Biochemist: A proline on a loop of the bacterial protein B174 lies amid the site facing our starting nanobody.

The target sequence is MPVGGKWVKVASADELSNCQVMGVEAMGIPVALYSVDGEVFATADMCSHGKARLSDGYLDELEIECPLHQGTFDIRTGAPVKAPCVVPVQSFPARIENSEVLVFIDE

The nanobody sequence is EVQLVESGGGLVQAGGSLRLFCAASGFTGSSILSAWLRQAPGKRREWVALIHGNGRAFYADSVKDRFTISRDNAKNTVSLQMNSLKPEDTAIYFCARFFYGTNALWGQGTQVTVSS

The two are predicted to dock like this:
Amino acid sequence: MPVGGKWVKVASADELSNCQVMGVEAMGIPVALYSVDGEVFATADMCSHGKARLSDGYLDELEIECPLHQGTFDIRTGAPVKAPCVVPVQSFPARIENSEVLVFIDE
Amino acid sequence: EVQLVESGGGLVQAGGSLRLFCAASGFTGSSILSAWLRQAPGKRREWVALIHGNGRAFYADSVKDRFTISRDNAKNTVSLQMNSLKPEDTAIYFCARFFYGTNALWGQGTQVTVSS
Repeated sequence: MPVGGKWVKVASADELSNCQVMGVEAMGIPVALYSVDGEVFATADMCSHGKARLSDGYLDELEIECPLHQGTFDIRTGAPVKAPCVVPVQSFPARIENSEVLVFIDE
Repeated sequence: EVQLVESGGGLVQAGGSLRLFCAASGFTGSSILSAWLRQAPGKRREWVALIHGNGRAFYADSVKDRFTISRDNAKNTVSLQMNSLKPEDTAIYFCARFFYGTNALWGQGTQVTVSS
């Protein structure tokens, strides 16, 4: 069970709850955060189809729509859902602890 | 230069099994995400399975419980075990590996044909 990574504090839970989708940086990595029904999720912030941030997109339930191409990804897994998205994006474990949003970054 | 090569494809009867392999040559390093995608004749390429660097694996609904993605970091390979194959699984299967900076490496693809 080797785990080469750590949990990184990236935002306050209140801040994310208010905006539901936000971009942050975790250990130099651009990350999009999402809040849905009291749960938090995280993906890479760069859309796989171009220079667009998923954090600038539209969140519908558990799918984030890329603002450039209107395709979507599953925020839990990073898998593409709606065309034209075909190439997945990285997803990261995320959780709330002590009113802070934490993201797990692999090393 | 890193290159990905898929292998293990072929012709198989419905209900059968195949195991695909994806080897990287010219460089050994950890990817943050590895995936298998497929493209059936006349259809868009679609993702099939993905595995993150920390071992979390996810599958398209159409293959869940039949396919298993695995990584072997020591051999720098990714594999896809495909069981209970159906004619609709017929496609060219592509391996992709992803690194920070969003540049994906792709293989040439390997044909899987499932006859009924």

What surrounds that proline?

Structural biologist: Target P88 has V86, V87, A79 and P80 as nonpolar company, and T77, Q90 and S91 as polar neighbours. All structures and binding effects here are computed, with no measurements behind them. Numbering is sequential along each chain, without an antibody scheme. Edits are always to the nanobody, and each step is compared with the parent, the best design so far.

Biochemist: What does the first step, L33→A + F98→A, do?

Structural biologist: Predicted affinity decreases sharply. L33 in CDR1 and F98 in CDR3 both rest against target P88, and F98 also covers V87. The variant has no reliable pose, plausibly because alanines leave that greasy patch uncovered.

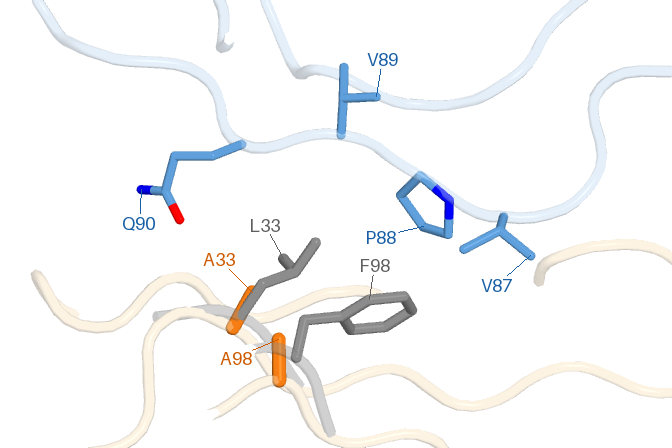
L33→A + F98→A by target V87, P88 and Q90, with old side chains gray, new ones orange and target residues blue. Only one of the repeated predictions is pictured each time, with dashes for its possible hydrogen bonds; some don't hold up in repeat predictions, and the text doesn't count them.

Biochemist: And L33→R + F58→P?

Structural biologist: That is expected to be a much weaker binder, with no dependable placement. Arginine brings charge to target P88, while proline removes the CDR2 ring lying against target T77. Either could be responsible.

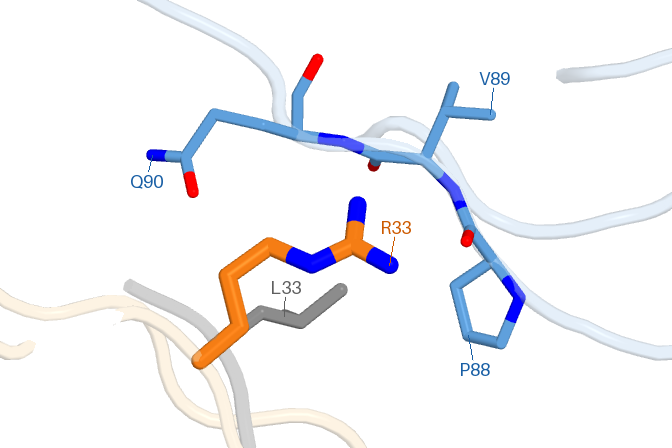
L33→R near target P88, V89 and Q90.

Biochemist: What about L33→I + L50→Q?

Structural biologist: It is a far poorer predicted binder, and its pose is uncertain. L50 in CDR2 spans target A79 and P88, which may suit an amide badly. Isoleucine keeps position 33 hydrophobic but branches closer to the backbone.

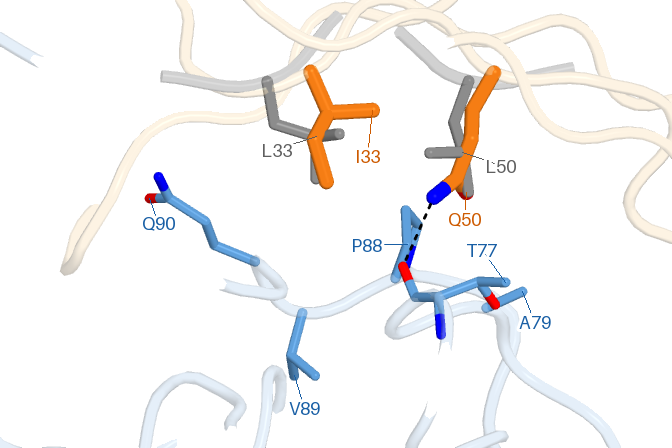
L33→I + L50→Q beside target A79, P88 and Q90.

Biochemist: Next comes I32→L + F58→W.

Structural biologist: Predicted affinity decreases steeply. In the parent, CDR1's I32 leans on target Q90 and F58 on T77. Both edits preserve chemical character, so shape may matter, though no trustworthy pose emerges to show how.

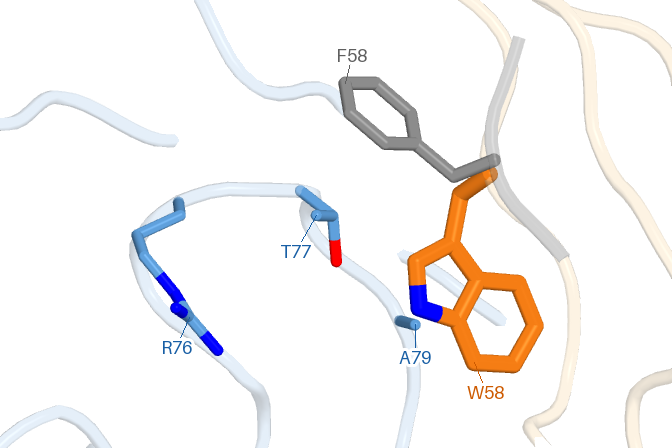
F58→W next to target R76, T77 and A79.

Biochemist: How does I32→V + G53→D fare?

Structural biologist: It is expected to be a far weaker binder, and cannot be placed reliably. Valine has less reach toward target Q90. G53 in CDR2 grazes target D106, so aspartate there might meet a like charge.

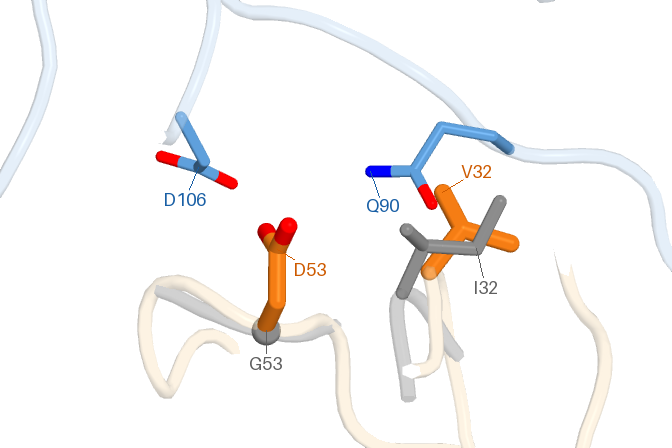
I32→V + G53→D with target Q90 and D106.

Biochemist: And N54→S + R56→G, both in CDR2?

Structural biologist: The result is a much poorer predicted binder, lacking a settled pose. N54 only brushes target P93 and D106, but R56 hydrogen-bonds to the backbone and side chain of target S91. Losing those bonds seems the likelier cause.

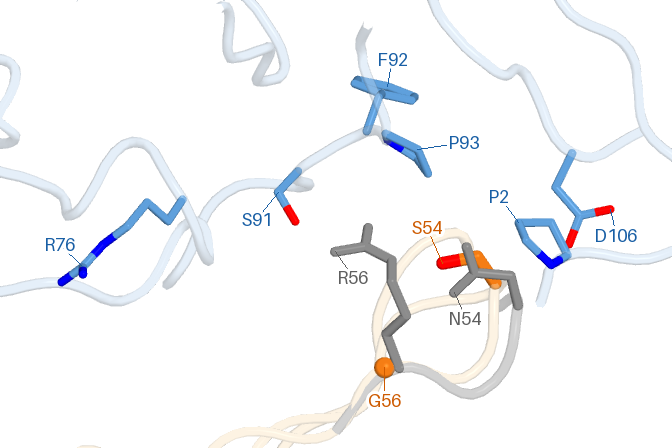
N54→S + R56→G near target S91, P93 and D106.

Biochemist: What happens with F98→Y + A104→V in CDR3?

Structural biologist: Predicted affinity increases, and this becomes the parent. Y98 gives up phenylalanine's contacts with target V87 and P88 and just skims M46. However, V104 reaches V87, where alanine had no steady contact, and nanobody A35 now meets P88. The hydrophobic coverage seems to be redistributed, though neither edit can be credited alone.

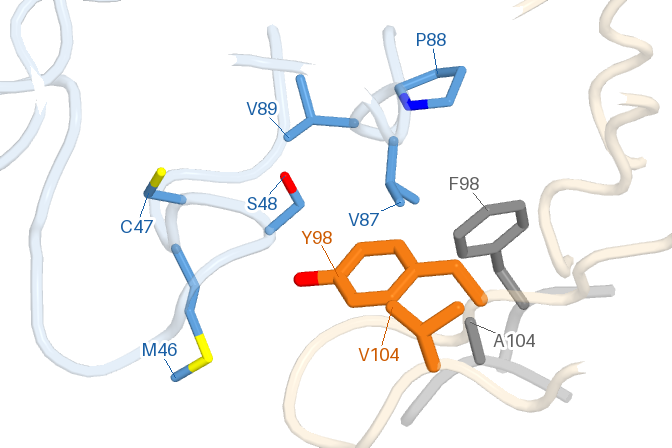
F98→Y + A104→V around target M46, V87 and P88.

Biochemist: Then S31→H + G53→A?

Structural biologist: A large decrease in predicted affinity follows, with no convincing pose. S31 in CDR1 has no lasting target contact and G53 scarcely reaches target D106, so the contacts don't explain it.

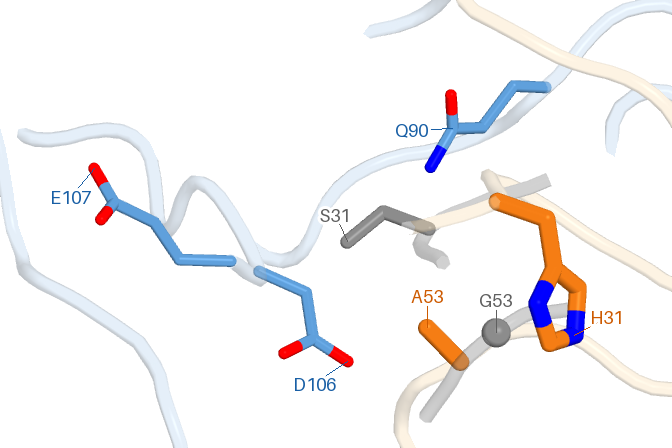
S31→H + G53→A beside target Q90, D106 and E107.

Biochemist: What of A35→P + R56→Q?

Structural biologist: This is expected to be a much weaker binder, with its position unresolved. Proline could distort the backbone where A35 meets target P88. Glutamine, shorter than arginine and neutral, may not preserve the bonds to target S91 or the contact with P93.

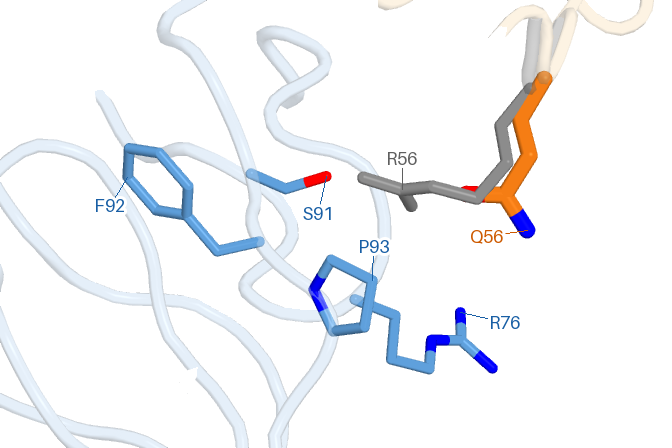
R56→Q by target R76, S91 and P93.

Biochemist: And L50→P + Y98→G?

Structural biologist: It is a far poorer predicted binder, without a credible pose. Proline removes leucine's cover of target A79 and P88 and may strain the strand. Y98 hardly touches target M46, but glycine could loosen CDR3.

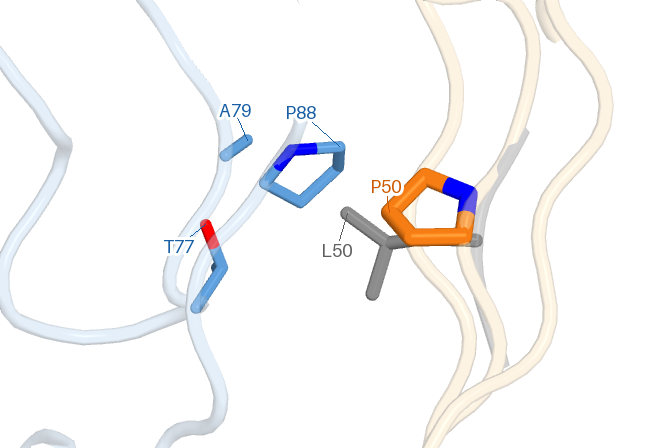
L50→P near target T77, A79 and P88.

Biochemist: How about S31→L + F58→V?

Structural biologist: Predicted affinity decreases, though less drastically, and the pose is again doubtful. S31 has no regular target partner to lose, whereas valine probably covers target T77 less well than a flat ring does.

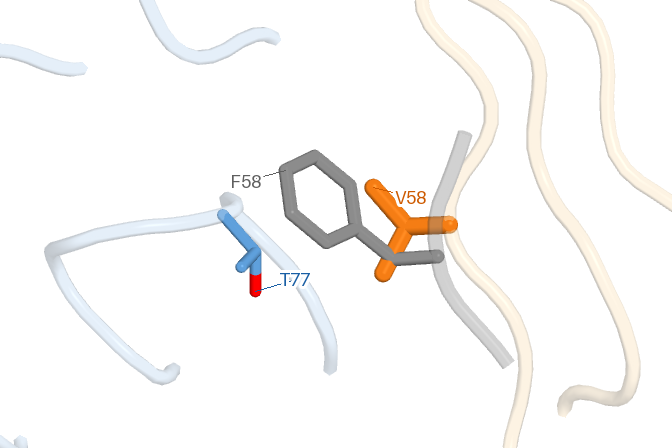
F58→V beside target T77.

Biochemist: What do H52→Q + N54→D do in CDR2?

Structural biologist: They give a better predicted binder, and both carry forward. H52 hydrogen-bonds to the target's T77 backbone and S91 side chain. Q52 keeps those bonds, still lies against Q90, and adds bonds to the V89 and S91 backbone. A flexible amide that both donates and accepts plausibly suits these exposed peptide groups. Position 54 shifts from target D106 to P93, perhaps avoiding a like charge. The two contributions aren't separated.

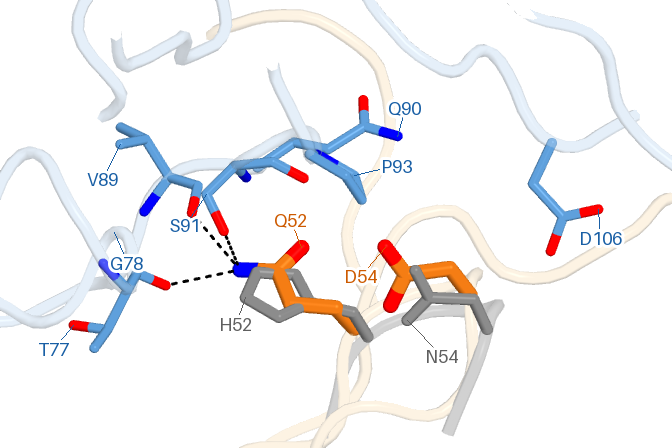
H52→Q + N54→D among target T77, V89, S91, P93 and D106.

Biochemist: Next is I32→L + L50→R.

Structural biologist: Predicted affinity decreases heavily, and no pose is dependable. Position 32 changes shape against target Q90, while arginine puts a long, charged side chain over target A79 and P88. Like the glutamine and proline variants, this suggests that spot favors leucine.

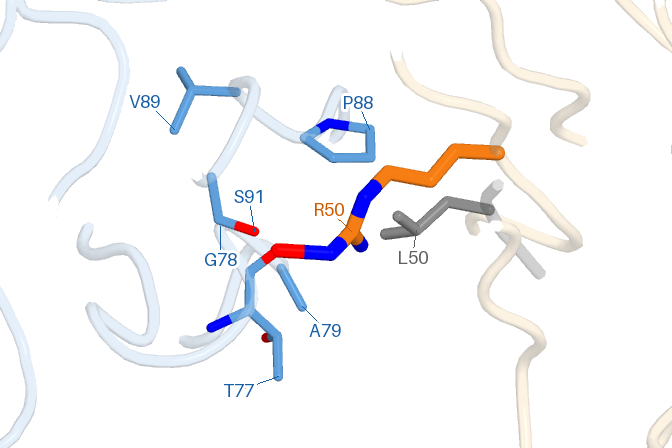
L50→R near target T77, A79 and P88.

Biochemist: And Y100→E + T102→Q in CDR3?

Structural biologist: Predicted affinity is essentially unchanged, so the parent stays. Y100 only grazes target I29 and E107, and neither E100 nor either residue at 102 holds a steady contact. Nanobody L33 picks up target Q90. The loop tip appears to contribute little in this parent.

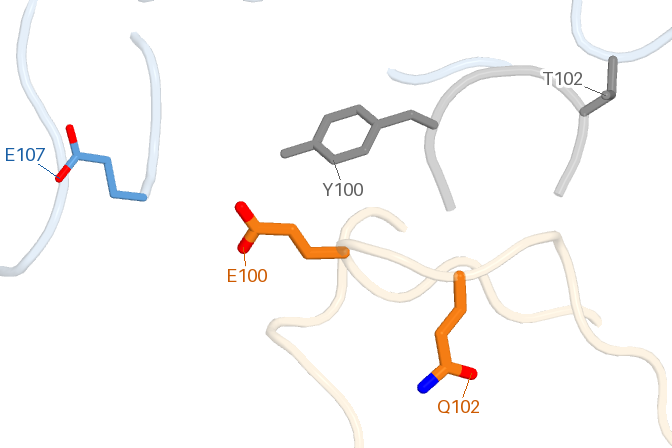
Y100→E + T102→Q with target E107.

Biochemist: What about R56→S + G101→N?

Structural biologist: That is expected to be a far weaker binder, with no secure placement. G101 in CDR3 has no stable target contact, while serine is probably too short to replace arginine against target S91 and P93. An effect on CDR3's shape remains possible.

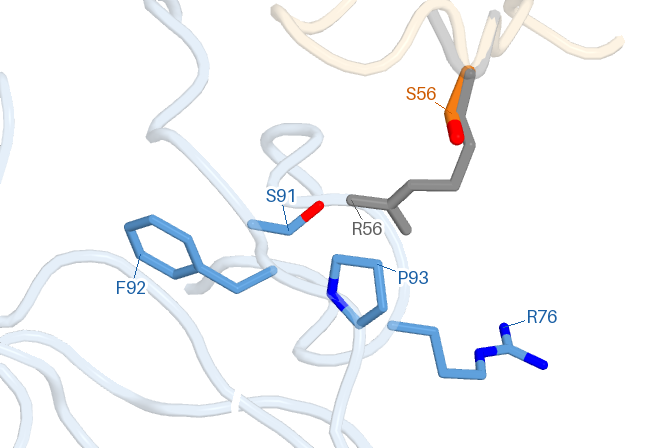
R56→S by target R76, S91 and P93.

Biochemist: And Y98→P + T102→G?

Structural biologist: This is expected to be a stronger binder, and it becomes the parent. Y98 by now touches target V87; P98 keeps that contact and adds a hydrogen bond from its backbone to target Q90. G102 lightly meets target M46, C47 and S48, where threonine had no steady partner. Nanobody L33 and Y100 gain contact with Q90, and R56 bonds to the target's R76 backbone. Proline's rigidity and glycine's freedom may together reshape CDR3.

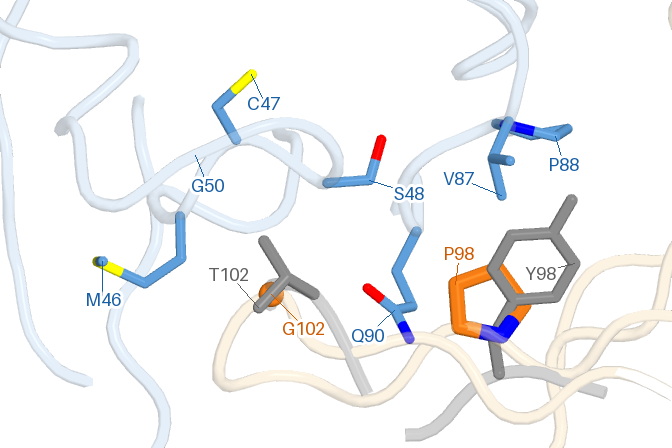
Y98→P + T102→G around target M46, C47, S48, V87 and Q90.

Biochemist: How do G53→N + A57→T in CDR2 turn out?

Structural biologist: Predicted affinity stays about level, and the parent is retained. N53 brushes target Q90 as well as D106, and position 57 stays out of steady contact. D54 loses target P93, and R56 its bond to the S91 backbone. Position 53 can apparently accept a side chain, so crowding alone is a weak explanation for the alanine and aspartate results.

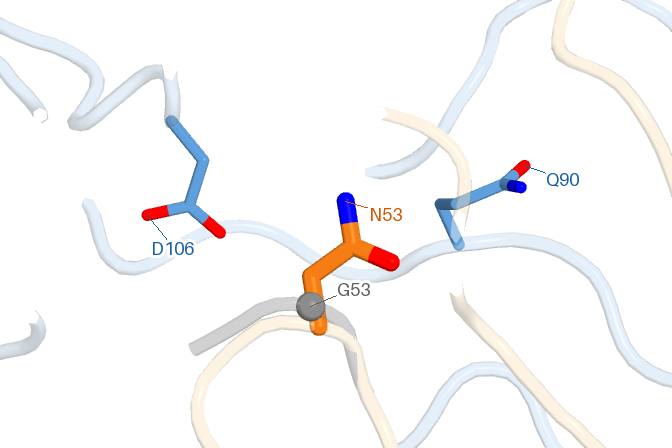
G53→N beside target Q90 and D106.

Biochemist: Which design is best overall?

Structural biologist: The one carrying H52→Q + N54→D + F98→P + T102→G + A104→V. It is a far better predicted binder than the start, with a confidently modelled interface.

Its sequence is EVQLVESGGGLVQAGGSLRLFCAASGFTGSSILSAWLRQAPGKRREWVALIQGDGRAFYADSVKDRFTISRDNAKNTVSLQMNSLKPEDTAIYFCARPFYGGNVLWGQGTQVTVSS

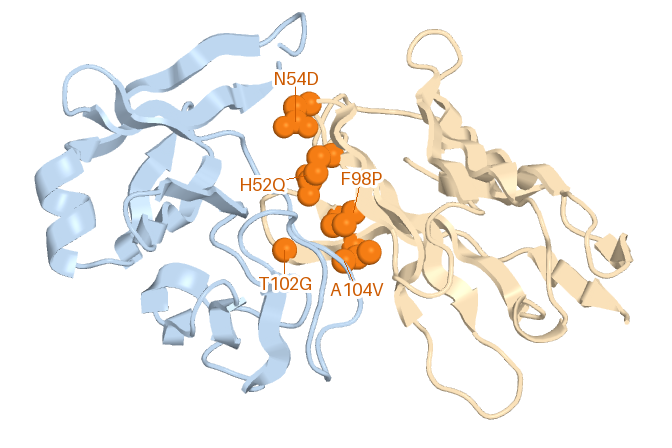
The final complex, with the target pale blue, the nanobody pale orange and side chains differing from the start as orange spheres.

Biochemist: So what does this target want from a binder?

Structural biologist: The predictions favor hydrophobic cover along its loops: nanobody L33, A35 and L50 around target P88; P98, V104 and framework W106 on V87; framework L37 on V86; framework W47 on A79 and P80; and the F58 ring on T77. Position 98 need not be aromatic, since proline serves alongside G102.

Beside that patch, they favor hydrogen-bonding side chains that reach the target's backbone: Q52 to T77, V89 and S91, and the long R56 to R76 and S91. At the edges, nanobody S31 bonds to target Q90, Y100 lies against I29, Q90 and F92, and D54 meets P2 and P93.

They disfavor charged or polar residues facing P88, a shorter side chain at 56, proline at 35, 50 or 58, and even conservative swaps at 32, 33 and 58. Every edit comes paired with another, so these preferences for individual positions remain inferences.